# Substitutions in a nanobody against an integron-associated effector binding protein

The target was an integron-associated effector binding protein domain-containing protein from Pasteurellaceae.

Target sequence: MKLYPIITKTFDQTATGEDFQQLWQSVELPENSQCYGVYFNYQDNGNRYEFAIATETPNDNAPIVLDDLTWYEKFSTKVEHLGETWDTICRKGKQGLLRRAFTVDFEQYQPDGRVDVFVSIVAHC

Starting nanobody (the binder), numbered sequentially: QVQLQESGGGLVQAGGSLRLSCAASGSTFNPFYMGWYRQAPGKQREFVAISYGSLRFYAGSVKGRFTISRDNAKNTVYLQMNSLEPEDTAVYYCNVGVGSTEYWGQGTQVTVSA

Co-folded model of the target and the binder:
Amino acid sequence: MKLYPIITKTFDQTATGEDFQQLWQSVELPENSQCYGVYFNYQDNGNRYEFAIATETPNDNAPIVLDDLTWYEKFSTKVEHLGETWDTICRKGKQGLLRRAFTVDFEQYQPDGRVDVFVSIVAHC
Amino acid sequence: QVQLQESGGGLVQAGGSLRLSCAASGSTFNPFYMGWYRQAPGKQREFVAISYGSLRFYAGSVKGRFTISRDNAKNTVYLQMNSLEPEDTAVYYCNVGVGSTEYWGQGTQVTVSA
Repeated sequence: MKLYPIITKTFDQTATGEDFQQLWQSVELPENSQCYGVYFNYQDNGNRYEFAIATETPNDNAPIVLDDLTWYEKFSTKVEHLGETWDTICRKGKQGLLRRAFTVDFEQYQPDGRVDVFVSIVAHC
Repeated sequence: QVQLQESGGGLVQAGGSLRLSCAASGSTFNPFYMGWYRQAPGKQREFVAISYGSLRFYAGSVKGRFTISRDNAKNTVYLQMNSLEPEDTAVYYCNVGVGSTEYWGQGTQVTVSA
């Protein structure tokens, strides 16, 4: 599938929840659009990355292409628990319980406030 | 510490409308989300609507009838409730998330008569 960024911003290890909140508040989205938060172009062992607010609706921006989700771990949550879910993902990654690949990670938002977080993992076998 | 003040509840006939307001107060207040839950007698508290940045989410039972809006300058969330039904009778609670902490209002009664 192709995800078309509406806005993209570079974050590093100093980023806070408030920085993400400001970015989400800066964008006007149609209520019926499937919305995504996309983490990509990871650098510095995952400490620096780009974040895009994206939809599947084509625009003039280059799309982020997600053709194969075989090597992904899915974390289902709700929008109000998204921060706790990322804390868990990050903790598991640091503990070696989740072998993160740091390719493209993304959040898929549902109309009822459910959020599926897809985290890229190292291919095995 | 955050304090929540809800208003706009009351008694209304079926088919009517109400607008709930919830103002959050506290210095340097910037909530991640603001929203509404409700609890009918003998039932568990259930999700109604939530505003997260520019995103707005609704329970299926209220979608198309209720509209959430948010005024970030006033730290206030609104719930416009249209086409009210007796099944919408409940105490409506404001819910606000700041960092890892969530806050709840005292609740406002909404009663929809047949």

All structures and outcomes here were predicted by computation, and none was verified by measurement.

## Step 1: phenylalanine 29 to leucine and tyrosine 33 to tryptophan

The short version for these CDR1 substitutions: likely better binding. Binder position 29 made no consistent target contact with either side chain. Trp33 rested against the target's Glu80, as Tyr33 had. Its larger ring may have covered more of that side chain, but the paired test could not apportion credit. This design became the current lead.

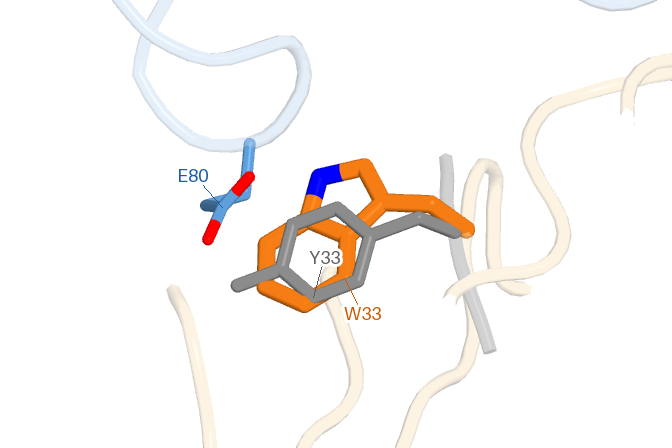
Tyrosine 33 to tryptophan beside Glu80, with the old side chain gray, the new one orange and the target blue. Dashes in these pictures mark polar contacts in a single prediction; the text follows the consensus of the predictions, so the two can differ.

## Step 2: phenylalanine 32 to valine

This CDR1 substitution was evaluated for its effect on binding, and the prediction was favorable. Phe32 had lain against the target's Phe20, Gln21 and Trp24, whereas Val32 met Gly17 and Glu18. The smaller residue apparently made room for the binder's Tyr52, which now reached Gln21 and Trp24. The binder's Pro31 lost its backbone hydrogen bond to Gln21, while framework Asn72 gained a hydrogen bond to the target's Gln25. Val32 was kept.

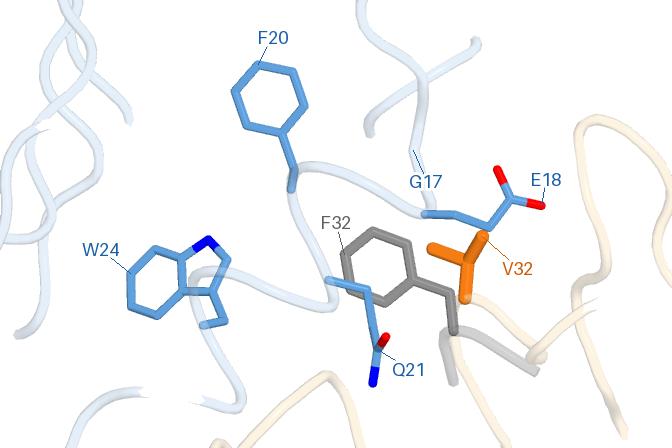
Phenylalanine 32 to valine, with target Gly17, Glu18, Phe20, Gln21 and Trp24.

## Step 3: asparagine 30 to isoleucine

As far as predicted binding went, this CDR1 substitution was strongly detrimental. Asn30 had only grazed the target's Glu18 and Gln22, and Ile30 grazed Glu18 and Gln21. Elsewhere, the binder's Val32 and Gly99 lost Glu18, and Tyr52 lost Gln21. A branched hydrophobic residue beside this polar surface may have unsettled the loop. Asn30 stayed.

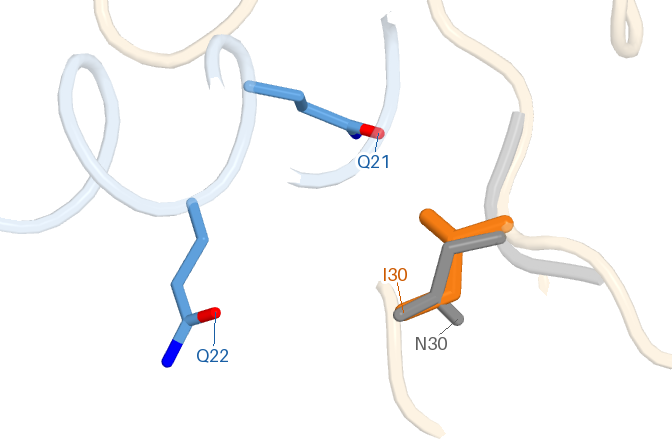
Asparagine 30 to isoleucine, near target Gln21 and Gln22.

## Step 4: glutamate 102 to serine

The short version for this CDR3 substitution: likely better binding. Neither residue held a steady contact with the target, so contacts did not explain the gain. Removing a negative charge might have eased long-range repulsion from an acidic target surface. Ser102 joined the current lead.

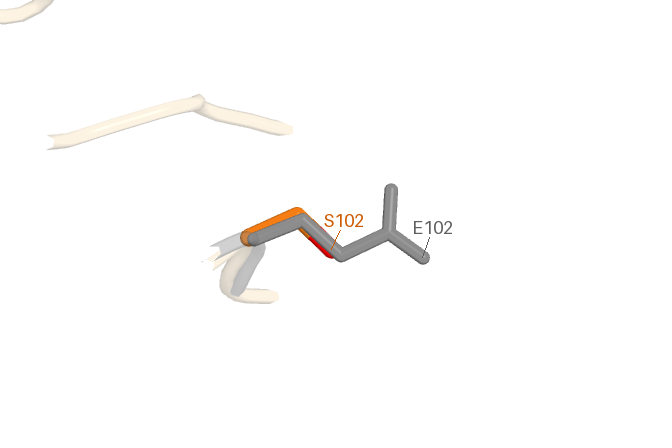
Glutamate 102 to serine, with no target residue close enough to draw.

## Step 5: leucine 55 to phenylalanine

When this CDR2 substitution was evaluated, the binding prediction was strongly unfavorable. Both side chains touched the target's Trp24, Leu29, Cys35 and Tyr109, but the binder's Tyr58 lost its backbone hydrogen bond to target Pro111. The ring was probably too bulky for this hydrophobic pocket and displaced the neighboring backbone. Leu55 was retained.

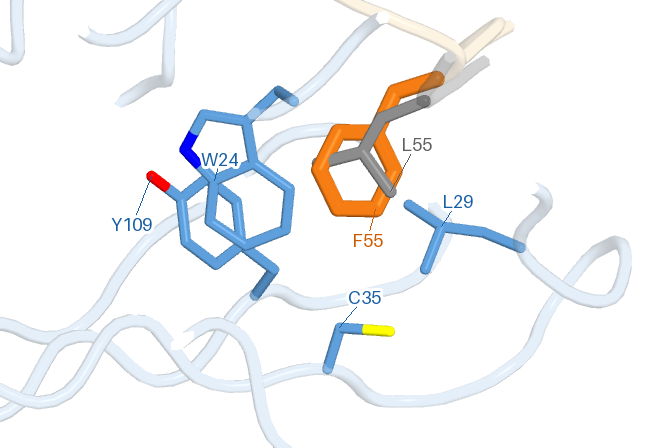
Leucine 55 to phenylalanine, among target Trp24, Leu29, Cys35 and Tyr109.

## Step 6: tryptophan 33 to arginine

For modelled binding, this substitution was severely detrimental. Trp33 had leaned on the target's Glu80; with arginine, the binder could not be placed reliably. Opposite charges might seem a natural match, but the result suggested that a broad, rigid surface mattered more here. Trp33 remained.

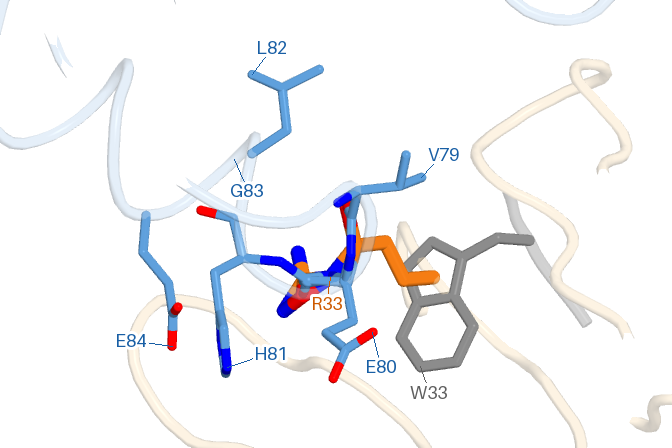
Tryptophan 33 to arginine, beside target residues Val79 through Glu84.

## Step 7: serine 54 to isoleucine

The short version for this CDR2 substitution: likely much worse binding. Ser54 had hydrogen-bonded to the backbone of the target's Trp24 and Val27, with a further bond from its own backbone to Trp24. Ile54 lost all of these and touched target Leu29 instead, while the binder's Tyr52 lost target Tyr109. Hydrophobic contact seemed a poor replacement for a well-placed hydroxyl. Ser54 stayed.

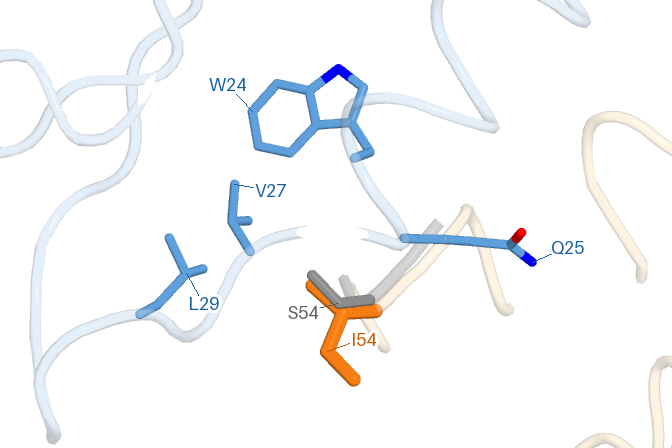
Serine 54 to isoleucine, with target Trp24, Gln25, Val27 and Leu29.

## Step 8: asparagine 30 to arginine and serine 54 to leucine

This pair was evaluated, and the predicted effect on binding was strongly unfavorable. Asn30 had by now settled against the target's Glu18, but Arg30 only brushed Glu18 and Gln21. Leu54 traded serine's hydrogen bonds for contact with target Gln25, and the binder's Val32 lost Glu18. The missing bonds echoed step 7, although either substitution could have contributed. Neither was kept.

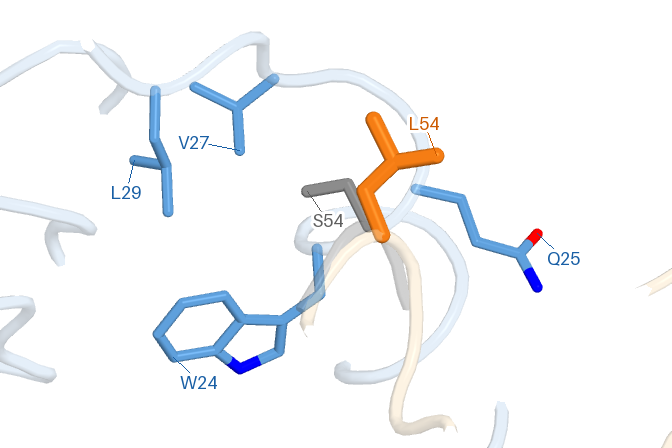
Serine 54 to leucine, with target Trp24, Gln25, Val27 and Leu29.

## Step 9: valine 32 to lysine

As far as predicted binding went, this substitution was highly detrimental. Lys32 gave up valine's fit against the target's Gly17 and Glu18 and scarcely reached Gln21. The binder's Asn30 and Pro31 gained hydrogen bonds to Gln21, but Asn30 lost Glu18, and Tyr52 lost Gln21 and Tyr109. The new bonds apparently could not repay the lost packing. Val32 stayed.

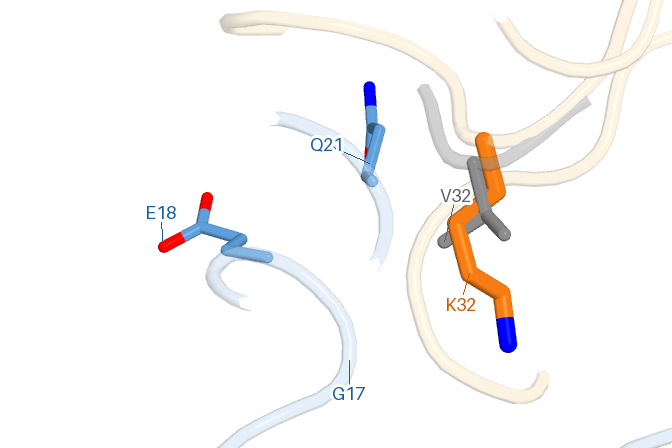
Valine 32 to lysine, with target Gly17, Glu18 and Gln21.

## Step 10: valine 32 to phenylalanine and tryptophan 33 to tyrosine

The short version for restoring these starting residues: likely far worse binding. Tyr33 still met the target's Glu80, and Phe32 added Gln21 to valine's Gly17 and Glu18 contacts. The binder's Pro31 regained its bond to Gln21, but Asn30 lost Glu18, and Tyr52 lost Gln21 and Tyr109. This fitted the crowding inferred in step 2, though Tyr33's share was unknown. Both were discarded.

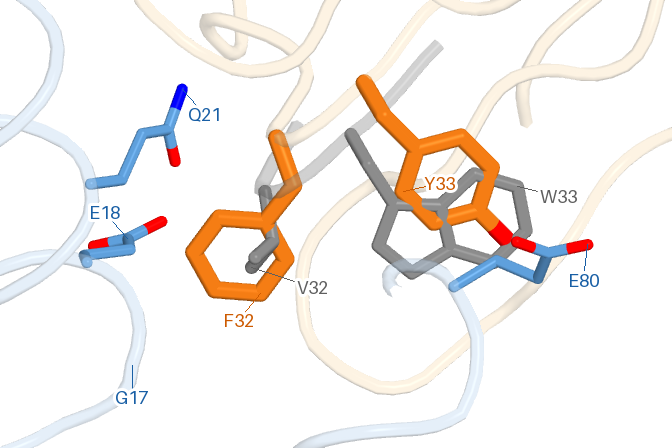
Valine 32 to phenylalanine and tryptophan 33 to tyrosine, with target Gly17, Glu18, Gln21 and Glu80.

## Step 11: tryptophan 33 to phenylalanine and tyrosine 58 to phenylalanine

On evaluation, the binding prediction for this pair was strongly unfavorable. Phe33 kept the contact with target Glu80, and Phe58, in CDR2, kept the backbone bond to target Pro111. However, the binder's Val32 lost Glu18 and Tyr52 lost Gln21. The contacts did not reveal whether the smaller ring at 33 or the missing hydroxyl at 58 was responsible. The current lead stood.

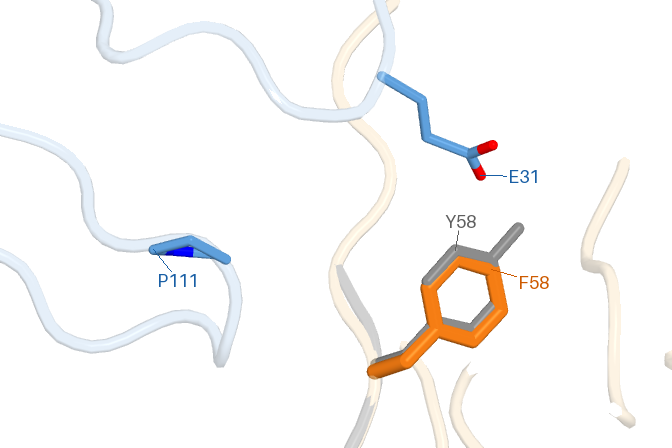
Tyrosine 58 to phenylalanine, with target Glu31 and Pro111.

## Step 12: arginine 56 to glutamate and phenylalanine 57 to leucine

For modelled binding, these CDR2 substitutions were severely detrimental. Arg56 had only skimmed the target's Pro111, but Phe57 had spanned Val79 and the stretch from Tyr109 to Gly113. The variant had no dependable bound arrangement. Losing the ring was a plausible cause, but so was adding negative charge near target Asp112. Neither was adopted.

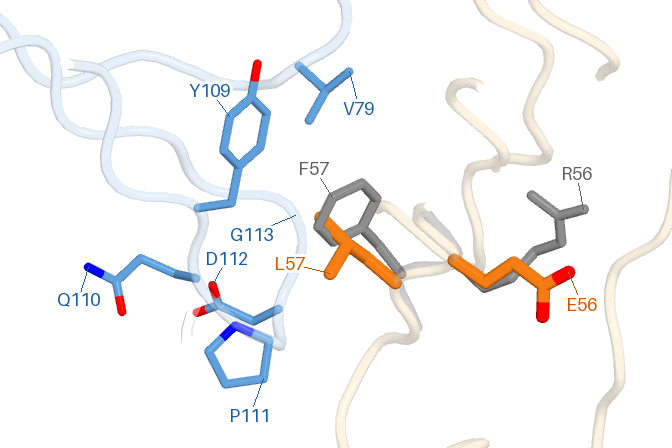
Arginine 56 to glutamate and phenylalanine 57 to leucine, with target Val79 and Tyr109 through Gly113.

## Step 13: tyrosine 52 to asparagine

The short version for this CDR2 substitution: likely much worse binding. Tyr52 had bridged the target's Gln21, Trp24, Val79 and Tyr109, whereas Asn52 reached only Trp24. The binder shifted: Trp33 slid from target Glu80 to Val79, and Ser54 lost a hydrogen bond to Trp24. The ring therefore seemed to position its neighbors as well as fill space. Tyr52 stayed.

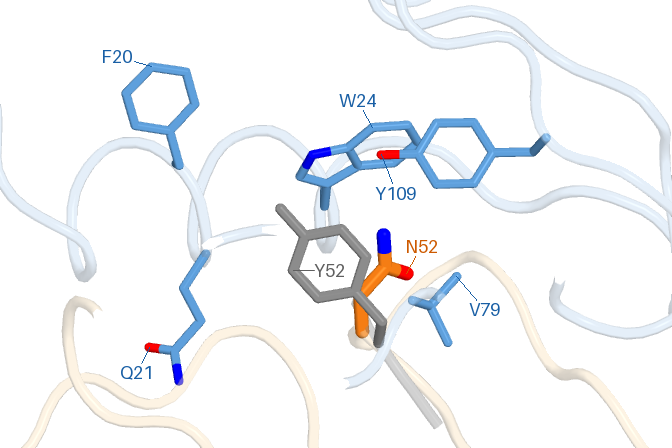
Tyrosine 52 to asparagine, with target Phe20, Gln21, Trp24, Val79 and Tyr109.

## Step 14: phenylalanine 57 to arginine

This substitution was evaluated, and the predicted effect on binding was strongly unfavorable. Without Phe57 lying across the target's Val79 and Tyr109 through Gly113, the model could not confidently dock the binder. Unlike step 12, this isolated position 57, and it suggested that a flexible, charged chain could not replace the flat ring. Phe57 remained.

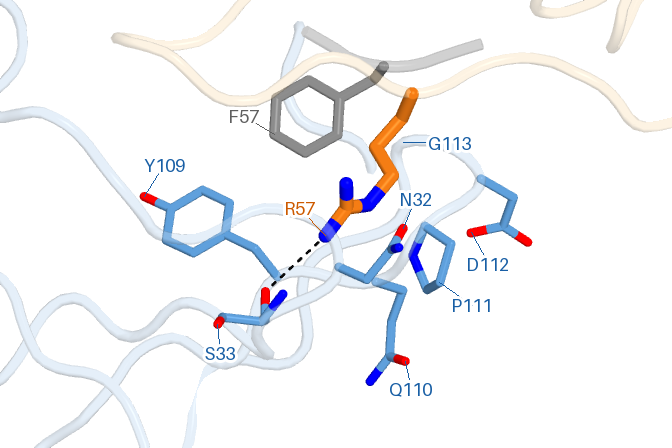
Phenylalanine 57 to arginine, with target Asn32, Ser33 and Tyr109 through Gly113.

## Step 15: glycine 53 to leucine

As far as predicted binding went, this CDR2 substitution was highly detrimental. Gly53 had lightly touched the target's Gln21, Trp24 and Gln25, and Leu53 pressed against the first two. The binder's Asn30 gained a hydrogen bond to Glu18, but Val32 lost Gly17 and Glu18, and Tyr52 lost Gln21. The added bulk may have wedged the partners apart. Gly53 was retained.

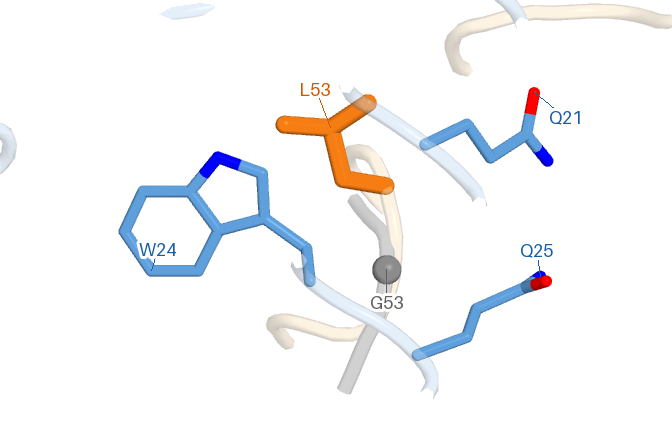
Glycine 53 to leucine, with target Gln21, Trp24 and Gln25.

## Step 16: valine 32 to isoleucine

The short version for this substitution: likely better binding. Ile32 met the same target residues as valine, Gly17 and Glu18. Its one extra carbon may have filled the space more snugly without crowding the binder's Tyr52. Ile32 entered the current lead.

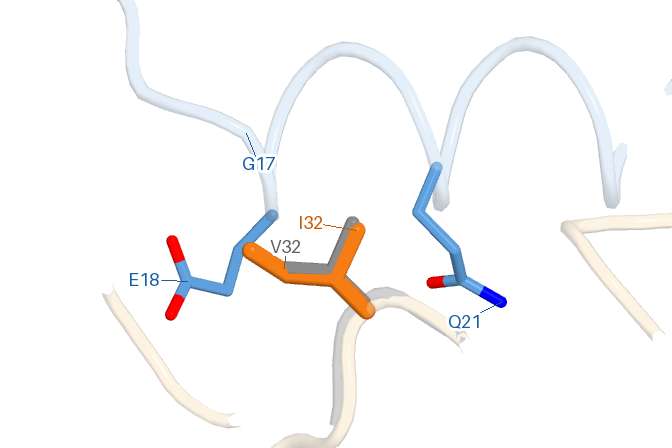
Valine 32 to isoleucine, with target Gly17, Glu18 and Gln21.

## Step 17: tyrosine 52 to glutamate

Once evaluated, this substitution drew a strongly unfavorable binding prediction. Of tyrosine's target partners, Glu52 kept only Val79. The binder's Ile32 lost Glu18 and Asn72 lost its bond to Gln25, although Pro31 bonded to Gln21 and framework Phe47 reached target Asp112. As with asparagine, a smaller polar residue seemed unable to bridge this largely hydrophobic site. Tyr52 stayed.

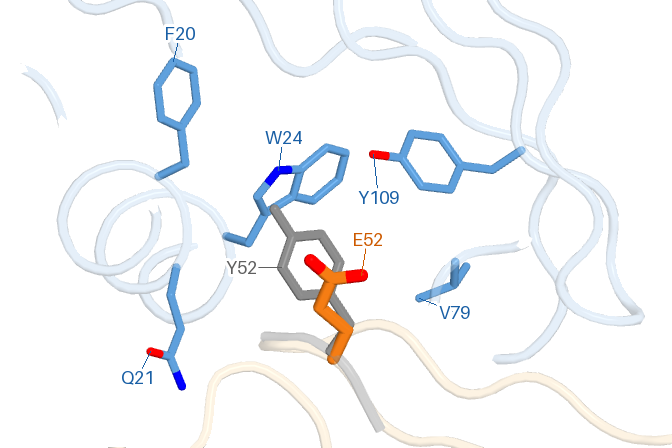
Tyrosine 52 to glutamate, with target Phe20, Gln21, Trp24, Val79 and Tyr109.

## Step 18: isoleucine 32 to arginine

For modelled binding, this substitution was strongly detrimental. Arg32 left the target's Gly17 and Glu18 for Gln21. As with lysine, the binder's Asn30 and Pro31 gained hydrogen bonds to Gln21, while Tyr52 lost that residue and Asn30 lost Glu18. Asn72 also lost its bond to Gln25. A long, charged chain again seemed ill suited here, and Ile32 was kept.

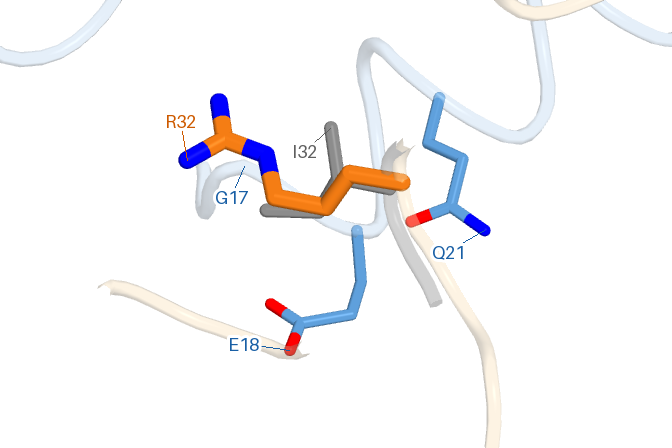
Isoleucine 32 to arginine, with target Gly17, Glu18 and Gln21.

## The final design

The best design came from step 16 and carried Leu29, Ile32, Trp33 and Ser102. It was predicted to bind far better than the starting nanobody, with a confidently modelled interface.

Final sequence: QVQLQESGGGLVQAGGSLRLSCAASGSTLNPIWMGWYRQAPGKQREFVAISYGSLRFYAGSVKGRFTISRDNAKNTVYLQMNSLEPEDTAVYYCNVGVGSTSYWGQGTQVTVSA

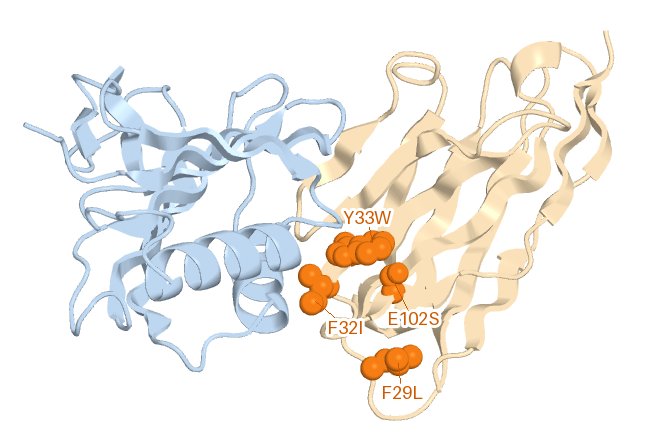
The final complex, with the target pale blue, the binder pale orange and the substituted side chains as orange spheres.

## What this target wants from a binder

The predictions favored keeping CDR2 as the core of the interface. That meant an aromatic Tyr52 bridging the target's Gln21, Trp24, Val79 and Tyr109, a tiny Gly53, and Ser54 hydrogen-bonding to the target backbone. Leu55 suited the pocket between target Trp24 and Tyr109, and Phe57 covered the surface around Pro111, to which Tyr58's backbone bonded.

In CDR1, they favored asparagine at 30, a compact branched hydrophobic residue at 32 (isoleucine over valine), and tryptophan at 33 against target Glu80. The binder's Tyr37 and Ile50 also met Glu80 but were never varied. Away from the contacts, serine was preferred to glutamate at 102.

The predictions argued against extra bulk at binder positions 53 to 55, a ring at 32, smaller polar residues at 52, and positive charge at 32, 33 or 57, even with acidic target residues nearby. New hydrogen bonds to Gln21 did not make up for losing the packing around Ile32 and Tyr52.